# A nanobody against ribosomal protein bL17

The surface covered by this nanobody consisted mainly of β-strands, bordered by helical and loop residues, and it mixed charged, polar and nonpolar side chains. It belonged to the large ribosomal subunit protein bL17 from unclassified Elusimicrobiota. All complexes described here were modelled, and all binding outcomes were predicted from them rather than measured.

Target sequence: MKTFAGRKLGRPTASRMMMLRNLATSLLQHEKIITTLPRAKELSRYAEKIITAAKGEVPVTARREVSGKVLNRDVQKKLFEVLVPRYSARSGGYTQIVRTGFRTGDSAPMALIRLIP

Starting nanobody sequence: EVQLVESGGGLVQAGGSLRLFCAASGFTISGYNMAWLRQAPGKRREWVAYIFSDGFPIYADSVRDRFTISRDNAKNTVSLQMNSLKPEDTAIYFCAAGKATGSREVDPEGDLEHWGQGTQVTVSS

In silico complex, binder last:
Amino acid sequence: MKTFAGRKLGRPTASRMMMLRNLATSLLQHEKIITTLPRAKELSRYAEKIITAAKGEVPVTARREVSGKVLNRDVQKKLFEVLVPRYSARSGGYTQIVRTGFRTGDSAPMALIRLIP
Amino acid sequence: EVQLVESGGGLVQAGGSLRLFCAASGFTISGYNMAWLRQAPGKRREWVAYIFSDGFPIYADSVRDRFTISRDNAKNTVSLQMNSLKPEDTAIYFCAAGKATGSREVDPEGDLEHWGQGTQVTVSS
């Protein structure tokens, strides 16, 4: 069976990871964003992993792990100085997704994702 | 007895404004997310505005920038300021409440447990 004729090879992993890094940086910075429901669900898992990593007991390891995922130094600072203390007593569940309807045109399901205050 | 009572409905000309009020009794709204929904004749009931227990508001696209939801935990009330009203805003408007449980995914239409009787808003052209 011909699987390669006239087609691009699979979706680039680097492109998807850059999208997630940009969305996560924006979410941590603004504490809310609007996107499609599938993206909001993927972002929720990704952003919560970042927050969990930032809460790690070994500061050097935590900062190294976060530096590859959060693309803005000021947002990294906010993560460690504001968000980690906010969630210190909480084990998971740092984000919340709200279904907001459907986008005009293509009827894509939309959501707002926010950090729990 | 748990009760939500809406008021402020009426007849208004297109382009006009109206303010709805919702008074809660039998529970305190401070632990609840509050919502306004509407149902036009022959249509499904749909949410229009939702306000989290922490005061964060969200709006359906059809009413964004025209409606403002507010809560007053001290008075145990929620209000909906409706500006630039259109005939398509004609509906029965319901106040509703859902316990703020910290759920990871919220459906503004699906997580509501207490409902008011509704107040009619009619917008004439």

Residues are numbered sequentially along each chain, without an antibody numbering scheme. At the start, the binder's CDR2 lay over target residues including Val98, Leu112 and Arg114. Its CDR3 paired backbone to backbone with the target strand bearing Ile97 and Arg99, and extended side chains toward the target's helical Lys41, Ser44 and Glu48. Each round compared a variant with its parent, the best design up to that point.

## The CDR3 strand and the CDR2 patch

In round 1, the variant with arginine in place of Glu105 and serine in place of Pro108 was predicted to bind far less tightly than the parent. In the parent's CDR3, Glu105 formed salt bridges with target Lys41 and Arg99, while Pro108 rested against target Val98. The variant could not be placed reliably on the target. Repulsion between positive charges was a plausible cause, but the effects of the two mutations could not be separated.

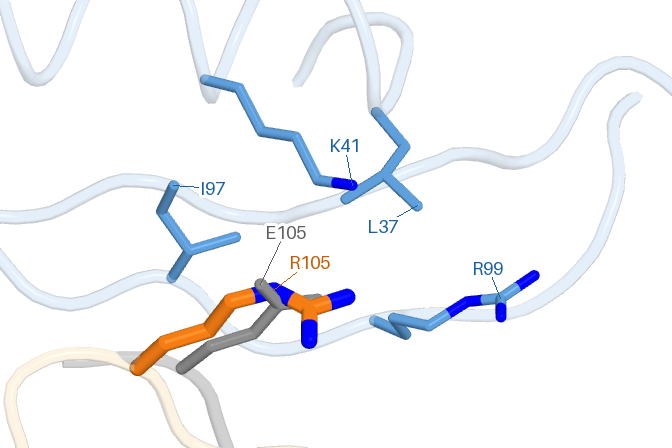
Arginine in place of binder Glu105, with the old side chain gray, the new one orange, and target Leu37, Lys41, Ile97 and Arg99 blue. Each close-up shows one of several predicted models, with close polar atoms joined by dashes; only those that persist from model to model count as bonds in the text.

In round 2, isoleucine in place of Asp54 was expected to leave the nanobody far less able to bind. This CDR2 aspartate had paired with target Arg114 and touched target Pro117. The variant's position was again uncertain, so its contacts were unknown, although a hydrocarbon side chain could not have preserved the salt bridge. The starting design remained the parent.

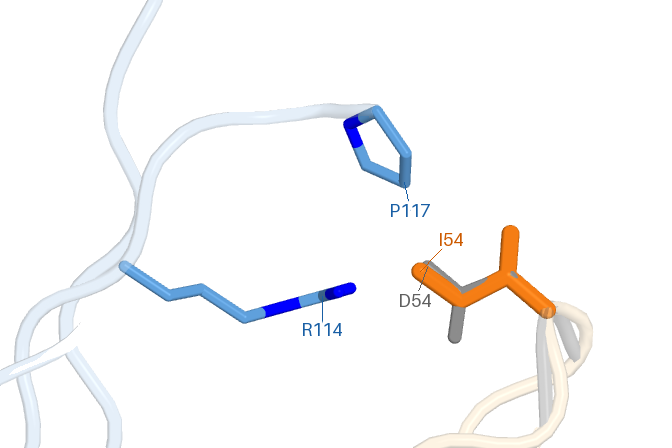
Isoleucine in place of binder Asp54, superimposed on the earlier design's pose, with target Arg114 and Pro117.

Round 3 altered CDR2 with leucine in place of Phe52, and the predicted grip tightened. The phenylalanine had lain against target Gln96, Val98 and Arg114, whereas leucine only grazed them. Lighter contact did not itself explain the gain; perhaps the rigid aromatic ring had crowded this spot. Leu52 was carried forward.

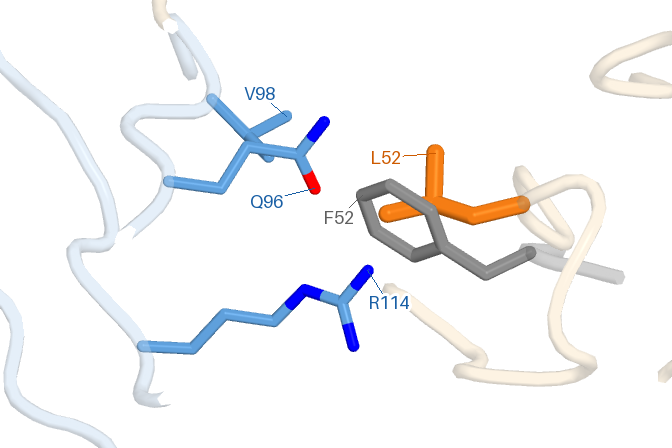
Leucine in place of binder Phe52, with target Gln96, Val98 and Arg114.

Incorporating tyrosine in place of Pro108 in round 4 reduced the predicted affinity. Proline had sat against target Val98, but the larger tyrosine made only glancing contact with target Val98 and Arg99. Although binder Leu52 gained packing against target Arg114, the new ring apparently found no snug seat, and the mutation was dropped.

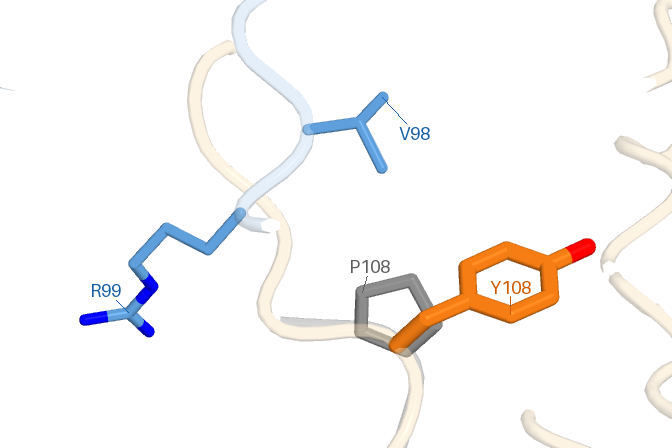
Tyrosine in place of binder Pro108, with target Val98 and Arg99.

Round 5 put alanine in place of Gly98 and methionine in place of Glu109 in the binder's CDR3, and the computed verdict was stabilizing for binding. Neither position touched the target consistently, before or after, but binder Asp107 regained a salt bridge with target Arg99 seen in the starting design. The effect was probably indirect: alanine restricts a backbone more than glycine does, and removing a glutamate changes a loop's charge. Neither mutation could be credited alone, and both passed into the new parent.

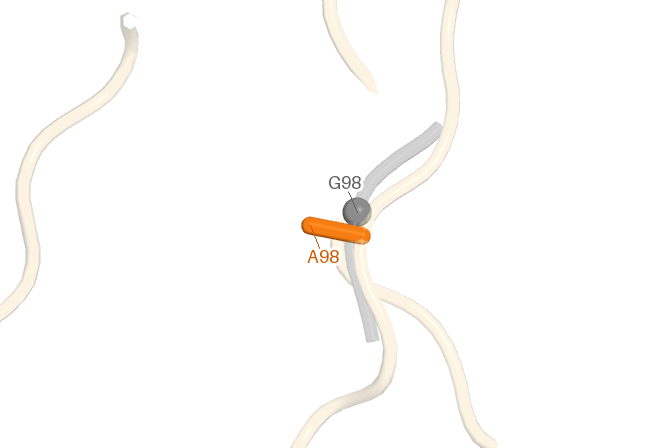
Alanine in place of binder Gly98, with no target residue near enough to be drawn.

## CDR2 over the target's Val98 and Arg114

The round 6 variant, with valine in place of Leu52 and phenylalanine in place of Ile58, was predicted to engage the target far less strongly than the parent did. Val52 brushed target Gln96 and Arg114 but lacked leucine's faint contact with target Val98. Phe58 kept the packing against target Val98 and reached target Leu112, which binder Phe56 ceased to cover. The new ring may have displaced its neighbour, though the shorter valine could also have been responsible. Neither was kept.

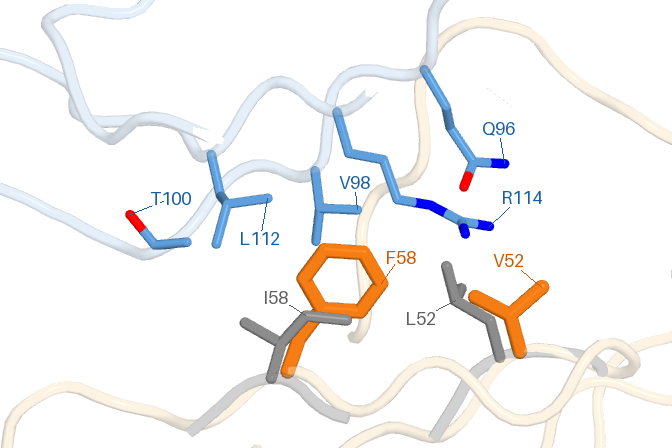
Valine in place of binder Leu52 and phenylalanine in place of binder Ile58, with target Gln96, Val98, Thr100, Leu112 and Arg114.

In round 7, the variant with leucine in place of Asp54 was computed to bind far less tightly than the parent. The salt bridge to target Arg114 disappeared, leucine found no lasting contact, and binder Ser103 lost its backbone hydrogen bond to target Gln96. Leucine resembles aspartate in shape but has no charge. Together with round 2, this suggested that the carboxylate was what mattered, and Asp54 stayed.

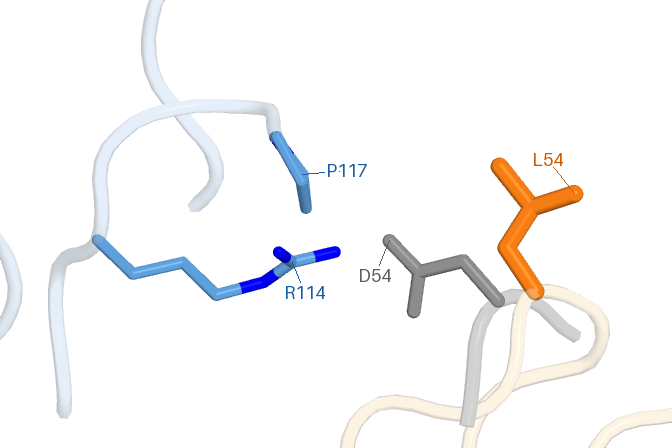
Leucine in place of binder Asp54, with target Arg114 and Pro117.

## The charged helical edge and the adjoining strands

In round 8, leucine in place of Ile58 together with lysine in place of Glu105 was expected to leave the nanobody far less able to bind. Leu58 retained contact with target Val98 and added target Leu112, while binder Arg104 gained a hydrogen bond to the backbone of target Thr95. Lys105, however, lacked the glutamate's salt bridges to target Lys41 and Arg99 and scarcely reached target Ile97. Binder Asp107 also lost its bridge to target Arg99. Charge reversal seemed a likely contributor, though this round alone could not apportion the loss. Both mutations were discarded.

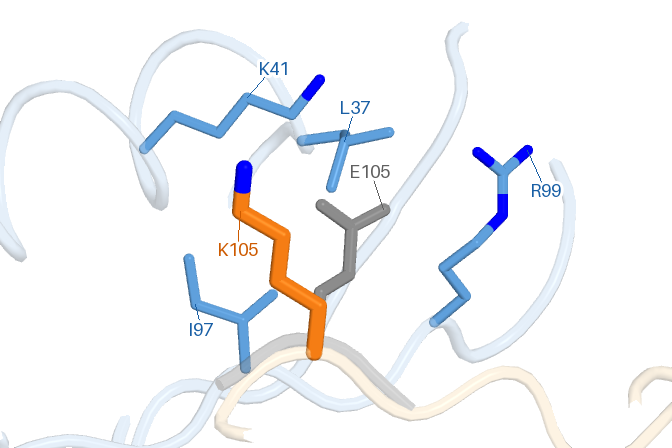
Lysine in place of binder Glu105, with target Leu37, Lys41, Ile97 and Arg99.

Round 9 altered CDR3 with lysine in place of Arg104, and the predicted grip stayed about as it was. Lysine preserved the salt bridge to target Glu48, the hydrogen bond to target Ser44 and the backbone pairing with target Ile97. It gave up packing against target Gly93 and gained a hydrogen bond to target Thr95. Either long, positive side chain appeared to serve, and the parent kept its arginine.

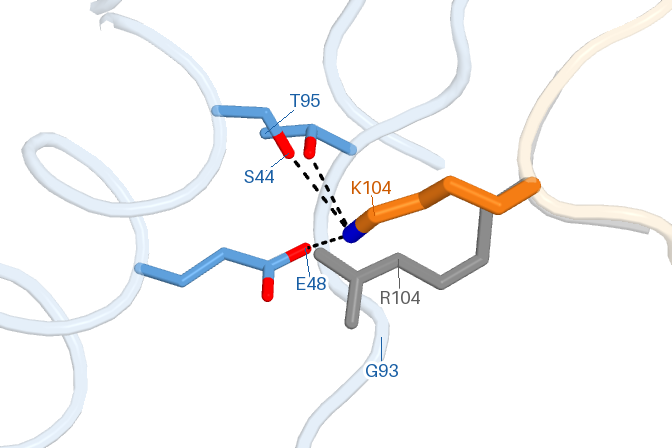
Lysine in place of binder Arg104, with target Ser44, Glu48, Gly93 and Thr95.

Incorporating methionine in place of Ile58 in round 10 lowered the predicted affinity. This CDR2 isoleucine had rested on target Val98, and methionine reached target Thr100 and Leu112 as well. The broader contact did not account for the outcome. One possibility was that ordering a flexible methionine cost more than the extra packing repaid. Ile58 was retained.

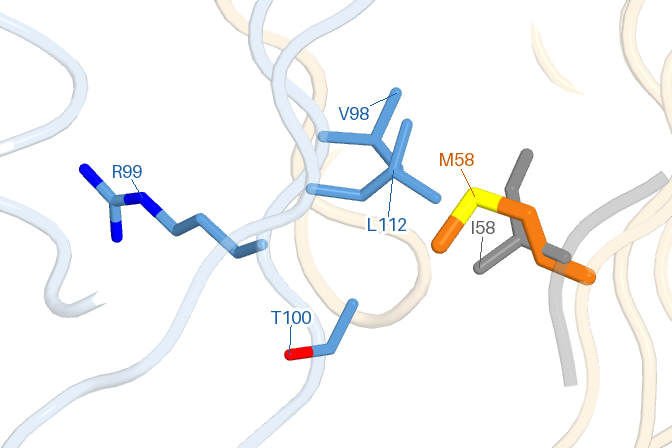
Methionine in place of binder Ile58, with target Val98, Arg99, Thr100 and Leu112.

Round 11 put tryptophan in place of Glu105, and the computed verdict was destabilizing for binding. The indole lay against target Lys41 and Ile97, but the salt bridges to target Lys41 and Arg99 were gone. Aromatic packing apparently could not substitute for a negative charge between these basic residues, and the parent stood.

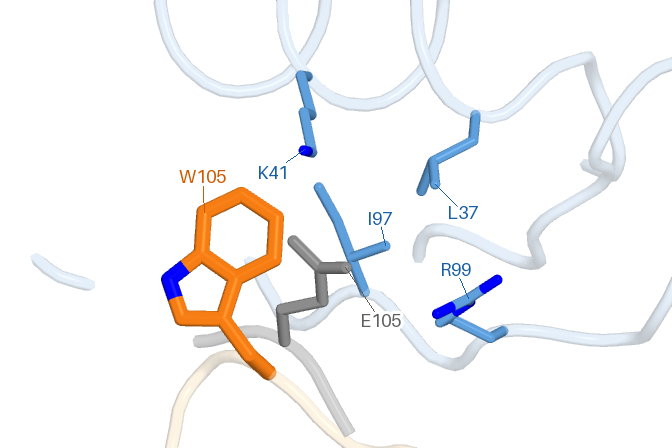
Tryptophan in place of binder Glu105, with target Leu37, Lys41, Ile97 and Arg99.

## The strand face and its flanks

The round 12 variant, with serine in place of Val106, was predicted to engage the target far less strongly than the parent did. The backbone hydrogen bonds to target Ile97 and Arg99 survived, but the small polar serine lost valine's packing against target Val98. Nearby, binder Ser103 lost its hydrogen bond to target Gln96, and binder Asp107 its salt bridge to target Arg99. Valine favors an extended backbone and buries nonpolar surface, so it probably steadied this whole stretch of CDR3. It was kept.

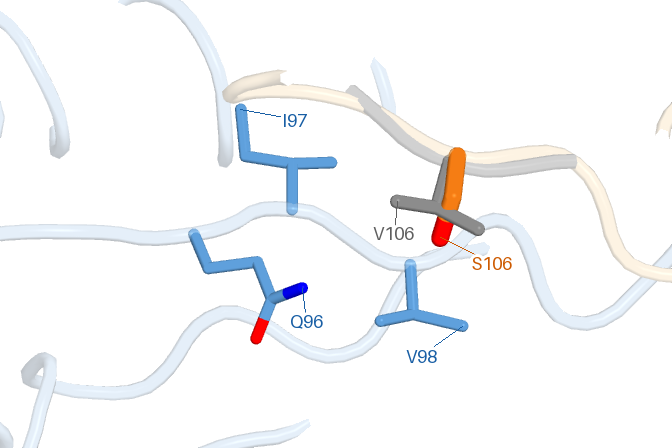
Serine in place of binder Val106, with target Gln96, Ile97 and Val98.

In round 13, the variant with lysine in place of Glu105 as its sole mutation was predicted to bind less tightly than the parent. As in round 8, the salt bridges from binder positions 105 and 107 vanished, and lysine only skimmed target Ile97. This isolated the cost of the charge reversal, and Glu105 stayed. The larger loss in round 8 implied that Leu58 had added a penalty, at least alongside this lysine.

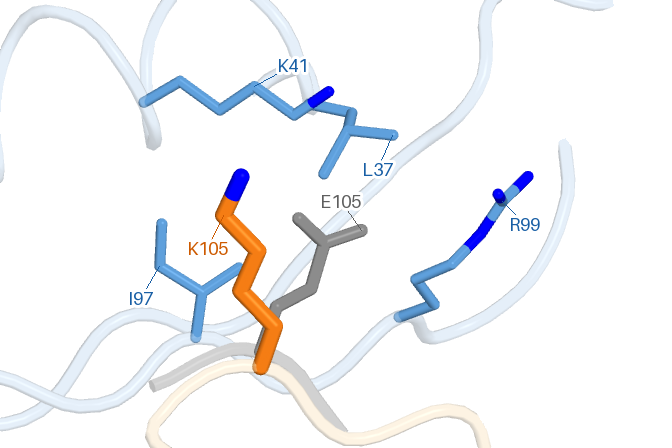
Lysine in place of binder Glu105, shown beside target Leu37, Lys41, Ile97 and Arg99.

In round 14, valine in place of Phe56 was expected to leave the nanobody less able to bind. The CDR2 ring had spanned target Lys32, Leu112 and Arg114; valine missed the leucine and only grazed the other two. Lysine and arginine offer hydrocarbon stems as well as charged tips, and valine was probably too short to cover them. Binder Leu52 settled against target Val98 and Arg114, but binder Asp107 lost its salt bridge. Phe56 remained.

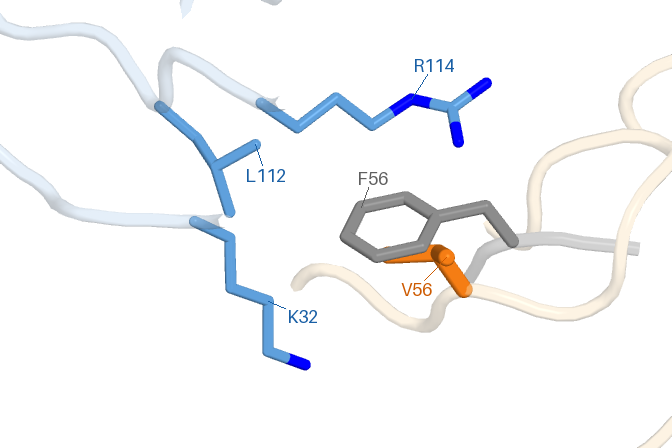
Valine in place of binder Phe56, with target Lys32, Leu112 and Arg114.

Round 15 altered CDR3 with leucine in place of Pro108, and the predicted grip tightened. Proline had rested against target Val98 and Arg99. Leucine packed against target Val98 and Thr100 and formed a backbone-to-backbone hydrogen bond with target Arg99, plausibly through the amide hydrogen that proline lacks. The binder's framework Trp47 gained a hydrogen bond to the backbone of target Thr100, and its Leu52 and Ile58 gained packing against target Arg114 and Leu112, respectively. Tyrosine had also offered an amide hydrogen, in an earlier parent, so side-chain fit probably mattered too. Leu108 was carried forward.

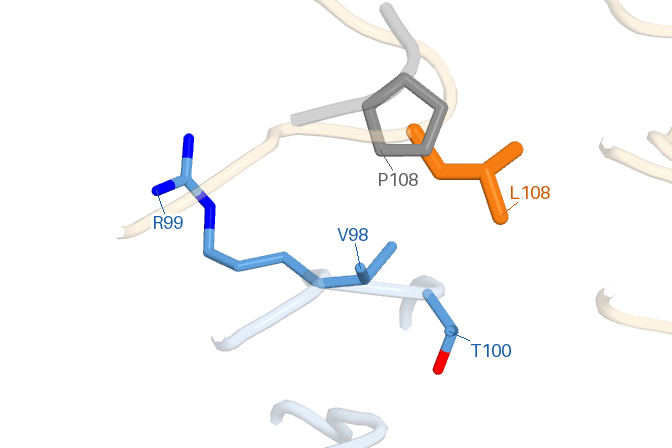
Leucine in place of binder Pro108, with target Val98, Arg99 and Thr100.

## The whole interface

The best design of the series differed from the start by Leu52, Ala98, Leu108 and Met109. It was predicted to bind far better than the starting nanobody, and its interface was modelled with confidence.

Final nanobody sequence: EVQLVESGGGLVQAGGSLRLFCAASGFTISGYNMAWLRQAPGKRREWVAYILSDGFPIYADSVRDRFTISRDNAKNTVSLQMNSLKPEDTAIYFCAAAKATGSREVDLMGDLEHWGQGTQVTVSS

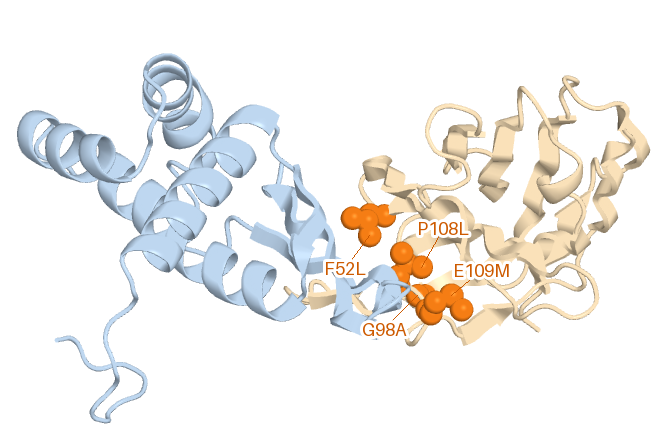
The whole final complex, with the target pale blue, the binder pale orange and the side chains that differ from the start as orange spheres.

The predictions favored a CDR3 that paired with the target strand and covered target Val98 with aliphatic side chains, namely valine at binder position 106 and leucine at 108. Around this core they favored complementary charges: binder Asp54 facing target Arg114, binder Glu105 between target Lys41 and Arg99, and arginine or lysine at binder position 104 facing target Glu48. CDR2 fared best with leucine at 52, phenylalanine at 56 and isoleucine at 58, while binder Ala98 and Met109 were supported only as a pair.

In the binder, the predictions disfavored nonpolar replacements at 54, a positive or aromatic residue at 105, serine at 106 and a shortened side chain at 56. They also disfavored tyrosine at 108 and methionine at 58, which suggested that this surface rewarded fit and matching charge more than bulk or reach.